# Designing a nanobody against a DUF503 protein

The surface this nanobody covers on the DUF503 domain-containing protein of Dolosicoccus paucivorans is part helix and part strand. The helical side is rich in charged residues, while the strands offer exposed backbone and a mix of hydrophobic and polar side chains. Every structure and binding outcome here is a computational estimate, with nothing measured.

Target sequence: MSYVIVTAYEVELYFFESHHLKDKRRVLKSLIQRGRQRFGLSISEVDHLDHWQTGTIGLAIVSNSDSHNERIIDRFLKAIEEWYPVEITKLSRY

Starting nanobody: QVQLVESGGGLVQPGRSLRLSCAASGYNISYSLVAWYRQAPGKQRELVASIVGPSNTKYADSVKGRFTISRDNGKNTVYLQMNSLKPEDTAVYYCNVNKNDYWGQGTQVTVSS

A model of the two together, with the target as the first chain:
Amino acid sequence: MSYVIVTAYEVELYFFESHHLKDKRRVLKSLIQRGRQRFGLSISEVDHLDHWQTGTIGLAIVSNSDSHNERIIDRFLKAIEEWYPVEITKLSRY
Amino acid sequence: QVQLVESGGGLVQPGRSLRLSCAASGYNISYSLVAWYRQAPGKQRELVASIVGPSNTKYADSVKGRFTISRDNGKNTVYLQMNSLKPEDTAVYYCNVNKNDYWGQGTQVTVSS
Repeated sequence: MSYVIVTAYEVELYFFESHHLKDKRRVLKSLIQRGRQRFGLSISEVDHLDHWQTGTIGLAIVSNSDSHNERIIDRFLKAIEEWYPVEITKLSRY
Repeated sequence: QVQLVESGGGLVQPGRSLRLSCAASGYNISYSLVAWYRQAPGKQRELVASIVGPSNTKYADSVKGRFTISRDNGKNTVYLQMNSLKPEDTAVYYCNVNKNDYWGQGTQVTVSS
């Protein structure tokens, strides 16, 4: 029996240094790109697309282990607050 | 319907410990952003500690090294271990899920000699 474990989240972010929509979009574009490249995440902005200071991303990762997926996601969530002027304001698991 | 119930508050002497619990029903708080806030009389409610995901924690400077936030997803519960309590920690402590989405009623912590 094969184990295909997909782990997915919706993450709402507050961009506390943003003053215009292009400020948010610049930060979010970089954040998404690093999520894909450094963490292997499937990740996109999924809500608040036109909001200048709030953004919502959806992310997912697949492996044979939920605990492995959660460790990767945990590292990503810690990293984005360290690397970018963002605060995580909501997290919902799918 | 979602309910958050805080427990574990009380009257204690300085230097002692308390453990607060925030138990959720009607909503699965596993991995969600869960935060403890406190509000002392005449003061603004302030963030004490938060956890998002399994281990991404933050603490107010005034409690670092003394308080530990943790979660037990099997019990749908988040804890605040409060060690080396000081009179300045006296407040009503509130549990919040996903920044303002859900709040508990609060539990009183009083630290006095």

Residues are numbered sequentially along each chain, not by an antibody scheme. Each design adds one mutation to the running best, initially the starting nanobody, and is compared with it. CDR1, CDR2 and CDR3 are the nanobody's binding loops.

## Design 1

What does tyrosine in place of Ser32 do in CDR1?

Prediction: The mutation is tolerated, and the running best stands. Serine hydrogen-bonds to the backbone of target Leu91. Tyrosine instead lies against target Leu91, Ser92 and Arg93 and bonds to the Arg93 backbone, apparently an even trade.

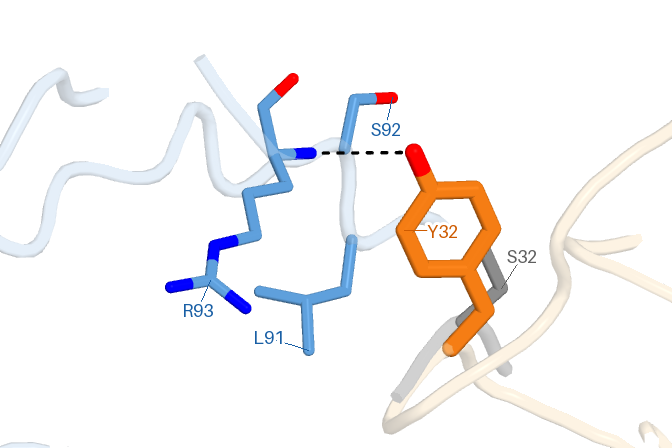
Tyrosine in place of Ser32 near target Leu91, Ser92 and Arg93, with the old side chain gray, the new one orange and target residues blue. Only one of the repeated predictions is pictured each time, with dashes for its possible hydrogen bonds; the description keeps to bonds found in a majority of the models.

## Design 2

How does CDR3 respond to glutamine in place of Asn98?

Prediction: The change is severely damaging and is dropped. Asparagine rests against target Lys90 and hydrogen-bonds to the Leu91 backbone. With glutamine, no reliable bound arrangement emerges. Its extra methylene may carry the amide past its partner.

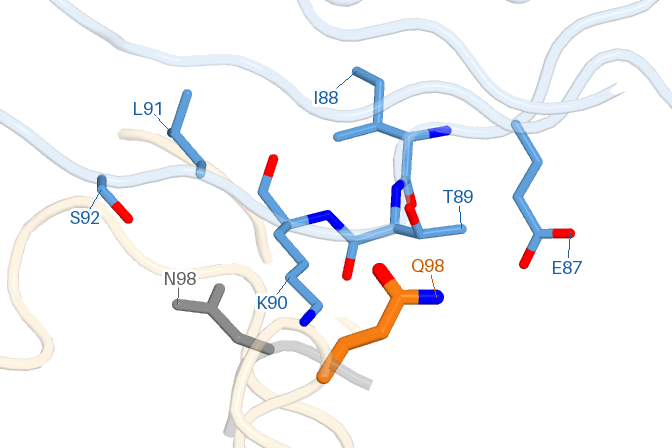
Glutamine in place of Asn98, overlaid on the earlier design's pose beside target residues Glu87 to Ser92.

## Design 3

What about aspartate in place of Asn98?

Prediction: Aspartate is damaging, so asparagine stays. The contacts with target Lys90 and the Leu91 backbone persist. Elsewhere, binder Ser32 loses its bond to target Leu91, binder Ser55 its bond to target Lys78, and binder Asp101 its packing against target Lys90. Matching asparagine's size seems insufficient without its neutral amide.

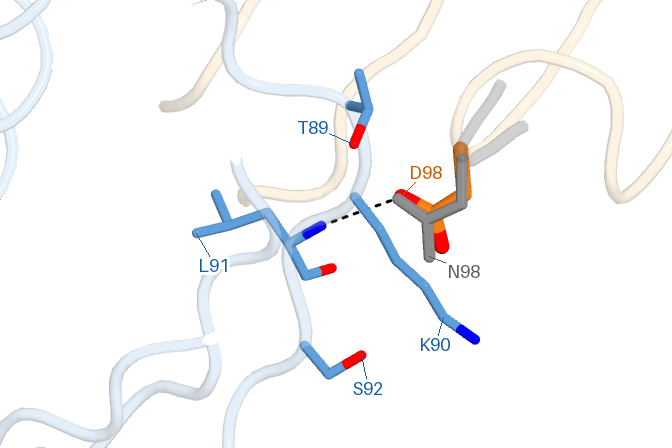
Aspartate in place of Asn98, with target Thr89, Lys90, Leu91 and Ser92.

## Design 4

What follows from serine in place of Tyr31, in CDR1?

Prediction: This mutation is tolerated but not adopted. Tyrosine touches target Tyr9, Glu70 and Arg93. Serine gives up Glu70, keeps the others and hydrogen-bonds to Tyr9. Binder Ser32 and Ser55 lose their bonds to target Leu91 and Lys78, respectively. The ring appears dispensable.

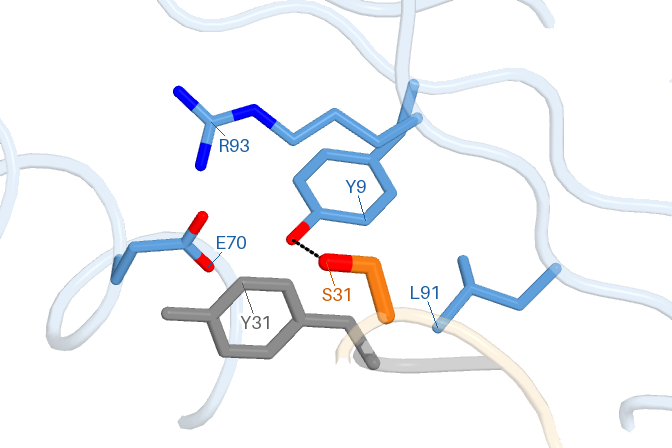
Serine in place of Tyr31, with target Tyr9, Glu70, Leu91 and Arg93.

## Design 5

How does threonine in place of Ser55 fare in CDR2?

Prediction: Threonine is advantageous, and this design becomes the running best. Serine hydrogen-bonds to target Asp74 and Lys78. Threonine retains only the Asp74 bond, while binder Tyr31 gains one to target Arg93. The contacts do not clearly explain the benefit, though the branched side chain might steady the loop.

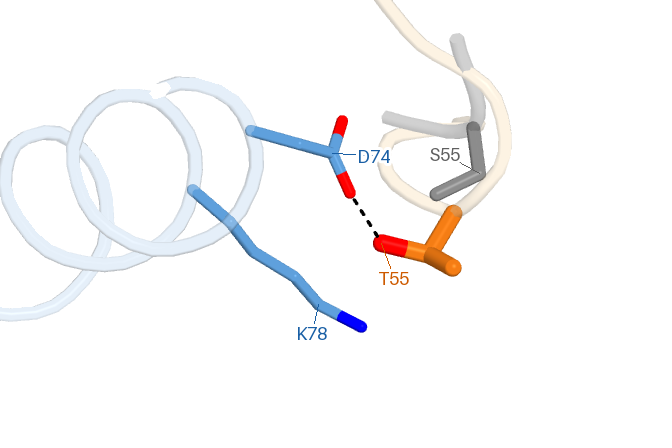
Threonine in place of Ser55, with target Asp74 and Lys78.

## Design 6

What happens with leucine in place of Asn56, also in CDR2?

Prediction: The swap is tolerated, leaving the running best unchanged. Both asparagine and leucine lean on target Lys78. The lysine's hydrocarbon stem can plausibly support either a polar or a nonpolar neighbour.

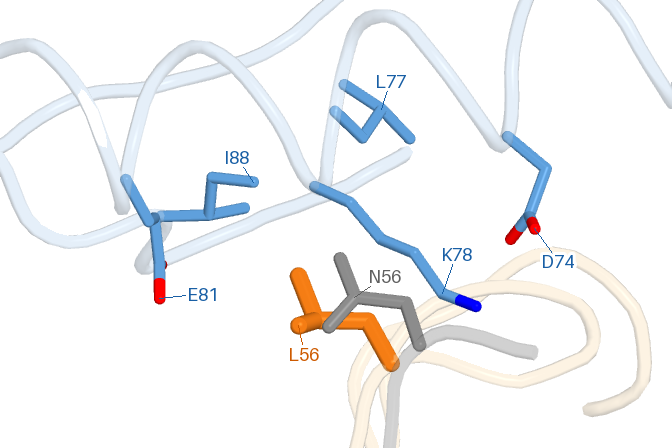
Leucine in place of Asn56, with target Asp74, Leu77, Lys78, Glu81 and Ile88.

## Design 7

What is the effect of arginine in place of Lys99, in CDR3?

Prediction: Arginine is tolerated, and lysine is retained. Either forms a salt bridge with target Glu87 and sits against target Thr89, although the backbone-to-backbone hydrogen bond with Thr89 disappears with arginine. Preserving the positive charge may be what matters.

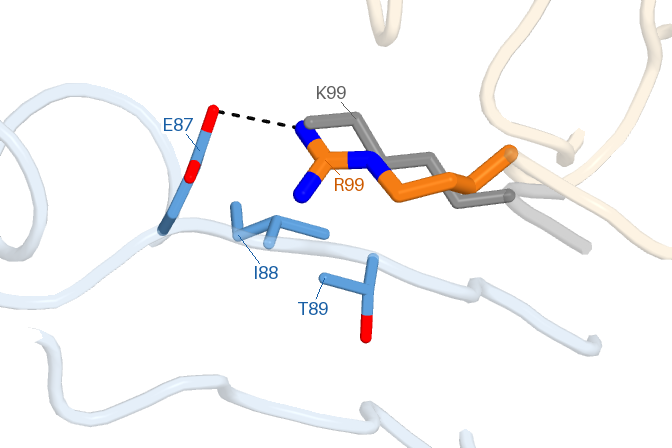
Arginine in place of Lys99, with target Glu87, Ile88 and Thr89.

## Design 8

How does CDR2 take glutamate in place of Pro54?

Prediction: The mutation is tolerated and is not carried forward. Proline rests on target Asp74, whereas glutamate hydrogen-bonds to it through the backbone. Replacing proline frees a backbone NH, but an acid beside an acidic target residue may offset any gain.

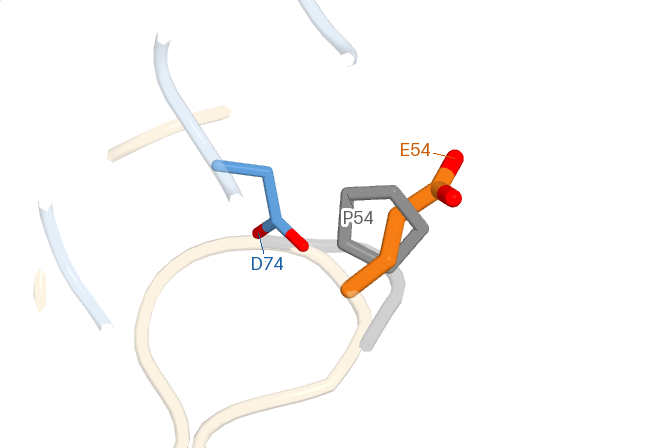
Glutamate in place of Pro54, with target Asp74.

## Design 9

What comes of proline in place of Gly53, in the same loop?

Prediction: This one is damaging, and glycine stays. Glycine only grazes target Asp74. Proline presses against target Leu91, and binder Thr55 gains a hydrogen bond to target Lys78. Added contacts cannot account for the setback, so the loop may need glycine's flexibility or small size.

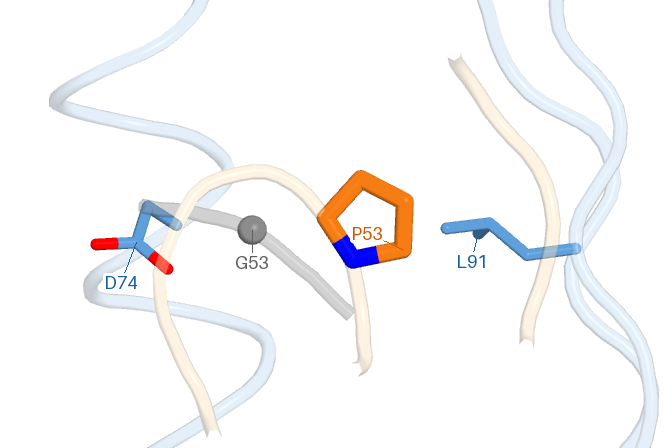
Proline in place of Gly53, with target Asp74 and Leu91.

## Design 10

How does glutamate in place of Ser32 affect the design?

Prediction: Glutamate is damaging and is discarded. Serine's hydrogen bond to the target Leu91 backbone gives way to packing against that leucine. Binder Val52 gains contact with target Ile88, while binder Asp101 stops packing against target Lys90. A charge beside a hydrophobic side chain is probably costly, since it sheds water without finding a partner.

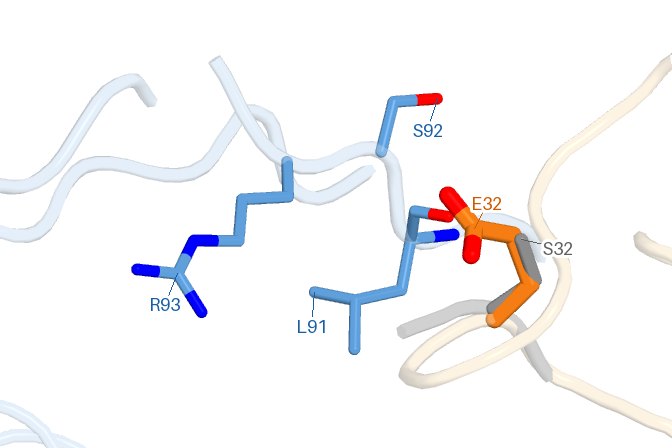
Glutamate in place of Ser32, with target Leu91, Ser92 and Arg93.

## Design 11

What does isoleucine in place of Pro54 bring?

Prediction: The mutation is strongly advantageous and joins Thr55 in the running best. Where proline touches only target Asp74, isoleucine nestles against Glu70, Arg71 and Asp74 and adds a backbone hydrogen bond to Asp74. Binder Val52 gains contact with target Ile88, and binder Asn56 bonds to target Glu81, though binder Tyr31 loses its bond to target Arg93. Glutamate makes the same backbone bond without benefit, so the gain likely comes from isoleucine's fit against the nonpolar stems of these charged helix residues.

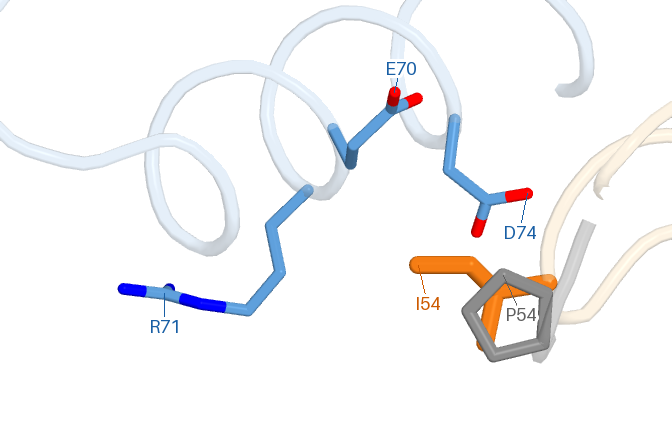
Isoleucine in place of Pro54, with target Glu70, Arg71 and Asp74.

## Design 12

What happens to CDR3 with glycine in place of Asn98?

Prediction: The result is severely damaging, and asparagine remains. Its packing against target Lys90 and its bond to the Leu91 backbone vanish, leaving glycine just brushing Thr89 and Lys90. Binder Asp101 also loses its packing against target Lys90. With glutamine and aspartate, this suggests a need for asparagine's particular length and chemistry.

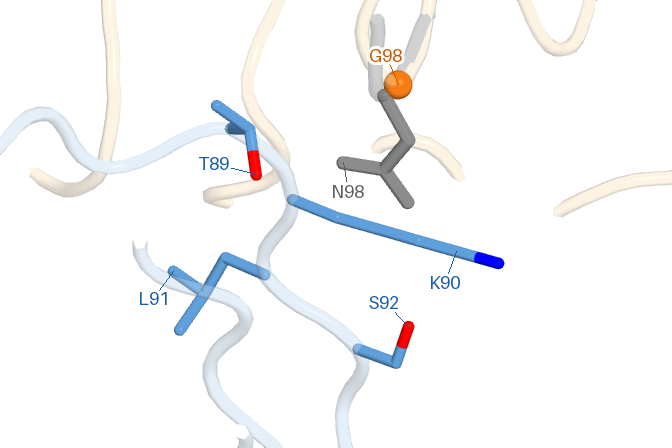
Glycine in place of Asn98, with target Thr89, Lys90, Leu91 and Ser92.

## Design 13

How does serine in place of Gly53 compare?

Prediction: Serine is damaging and is set aside. Glycine skims target Asp74 and Leu91, while serine hydrogen-bonds to Asp74. Binder Tyr31 and Thr55 also gain bonds, to target Arg93 and Lys78. However, binder Val52 loses contact with target Ile88 and Leu91, and binder Ile54 with target Glu70. As with proline, a side chain here may disturb how the loop sits.

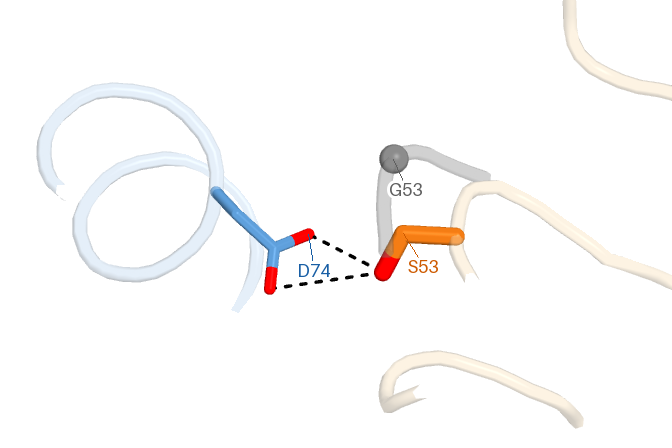
Serine in place of Gly53, with target Asp74.

## Design 14

What about methionine in place of Ser32, in CDR1?

Prediction: Methionine is advantageous and enters the running best alongside Ile54 and Thr55. It trades serine's bond to the target Leu91 backbone for packing against that residue, while binder Tyr31 loses contact with target Tyr9. Glutamate and tyrosine also reach Leu91 without benefit, albeit in earlier designs, so a flexible, nonpolar side chain seems the better match.

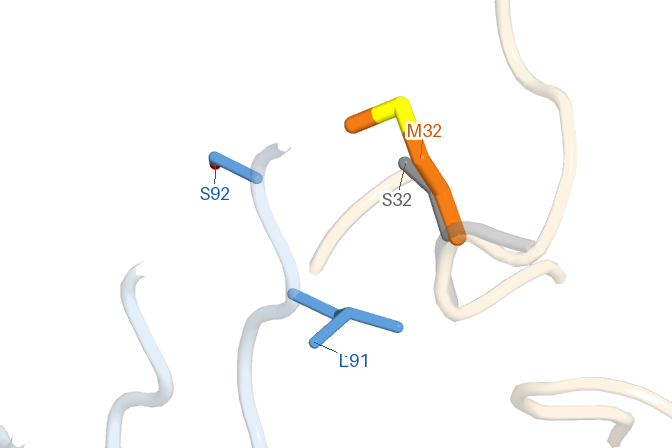
Methionine in place of Ser32, with target Leu91 and Ser92.

## Design 15

What does phenylalanine in place of Ile54 do in CDR2?

Prediction: The change is damaging, so isoleucine stays. The backbone bond to target Asp74 survives, but isoleucine's packing against Glu70, Arg71 and Asp74 does not. Being hydrophobic is apparently not enough, and a large flat ring may fit this helix poorly.

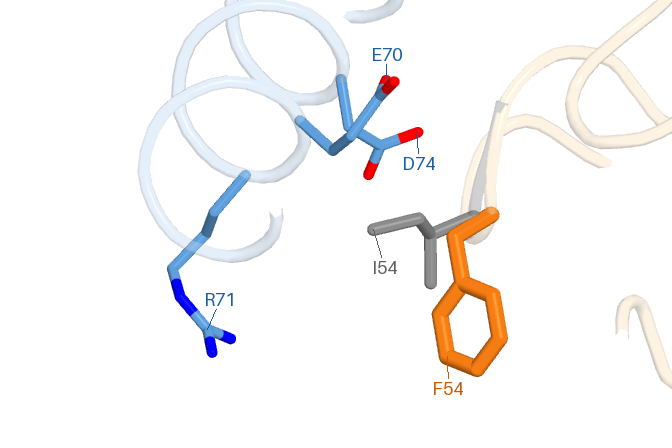
Phenylalanine in place of Ile54, with target Glu70, Arg71 and Asp74.

## Design 16

How does CDR1 fare with valine in place of Tyr31?

Prediction: Valine is damaging and is not kept. Tyrosine now touches target Glu70, whereas valine contacts target Tyr9 and Leu91. Binder Met32 loses its contact with Leu91, and binder Asn98 loses a hydrogen bond to target Ser92. Valine may be displacing the neighbouring methionine.

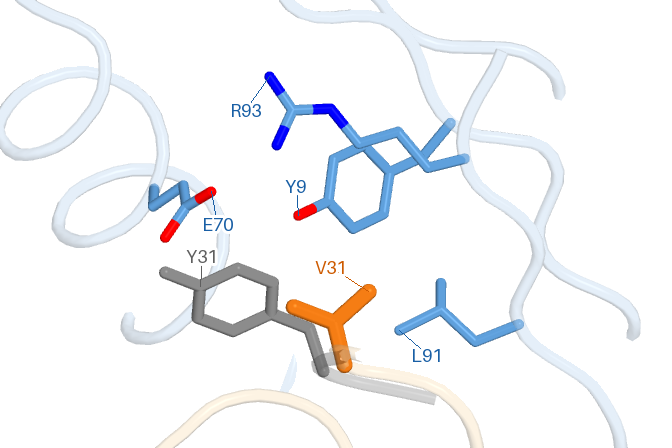
Valine in place of Tyr31, with target Tyr9, Glu70, Leu91 and Arg93.

## Design 17

What results from lysine in place of Ile54?

Prediction: This mutation is damaging, and the running best holds. Lysine keeps the backbone bond to target Asp74 but loses the packing against Glu70, Arg71 and Asp74, and forms no salt bridge with the nearby acids. Binder Asn56 gains contact with target Lys78, while binder Met32 loses target Leu91. Shape appears to matter more here than charge.

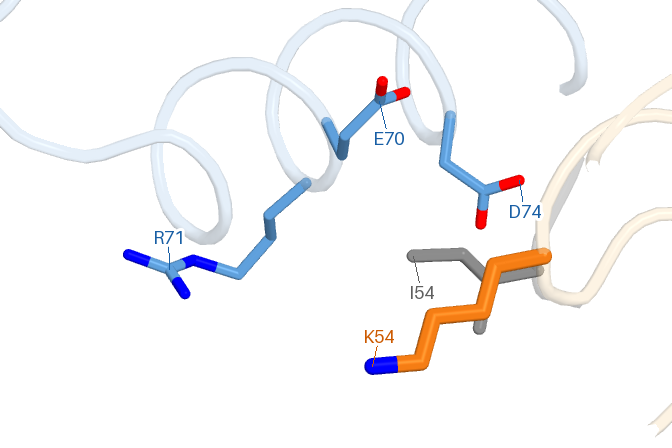
Lysine in place of Ile54, with target Glu70, Arg71 and Asp74.

## Design 18

What is the effect of asparagine in place of Tyr31?

Prediction: Asparagine is tolerated, and tyrosine stays. Packing against target Glu70 becomes a hydrogen bond to it. Tyrosine, serine and asparagine all have polar groups that valine lacks, which may suit this partly polar patch.

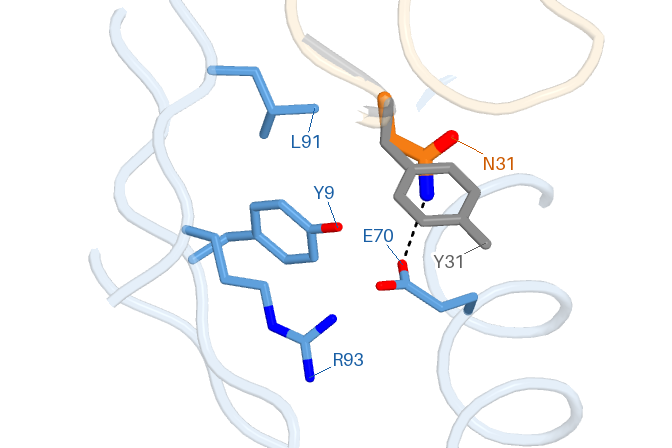
Asparagine in place of Tyr31, with target Tyr9, Glu70, Leu91 and Arg93.

## The resulting nanobody

The overall best is Design 14, with methionine in place of Ser32, isoleucine in place of Pro54 and threonine in place of Ser55. Together these mutations are predicted to be strongly advantageous over the starting nanobody, and the interface is modelled with confidence.

Final sequence: QVQLVESGGGLVQPGRSLRLSCAASGYNISYMLVAWYRQAPGKQRELVASIVGITNTKYADSVKGRFTISRDNGKNTVYLQMNSLKPEDTAVYYCNVNKNDYWGQGTQVTVSS

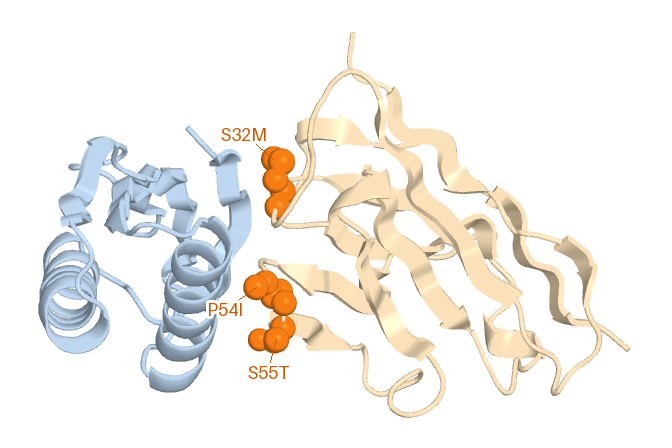
The whole final complex, with the target pale blue, the binder pale orange and the side chains that differ from the start as orange spheres.

## What this target wants from a binder

Along the target's strand, the predictions favor asparagine at binder position 98, lying against target Lys90 and bonding to Ser92 and the Leu91 backbone. They favor flexible, nonpolar methionine at binder position 32, against target Leu91. Binder Leu33 and Val52, never varied, add packing against target Thr89, Ile88 and Leu91.

On the helix, the predictions favor compact, branched isoleucine at binder position 54, against target Glu70, Arg71 and Asp74. It is best flanked by glycine at 53 and by threonine at 55, which hydrogen-bonds to target Asp74.

Modelled salt bridges join binder Lys58 to target Glu81, binder Asp101 to target Lys90, and binder Lys99 to target Glu87. Only the last is varied, and arginine serves about as well. Binder position 31 accepts polar side chains of different sizes, and 56 accepts asparagine or leucine.

In the binder, the predictions argue most strongly against glutamine or glycine at 98. They also disfavor aspartate there, proline or serine at 53, glutamate at 32, valine at 31, and exchanging Ile54 for phenylalanine or lysine.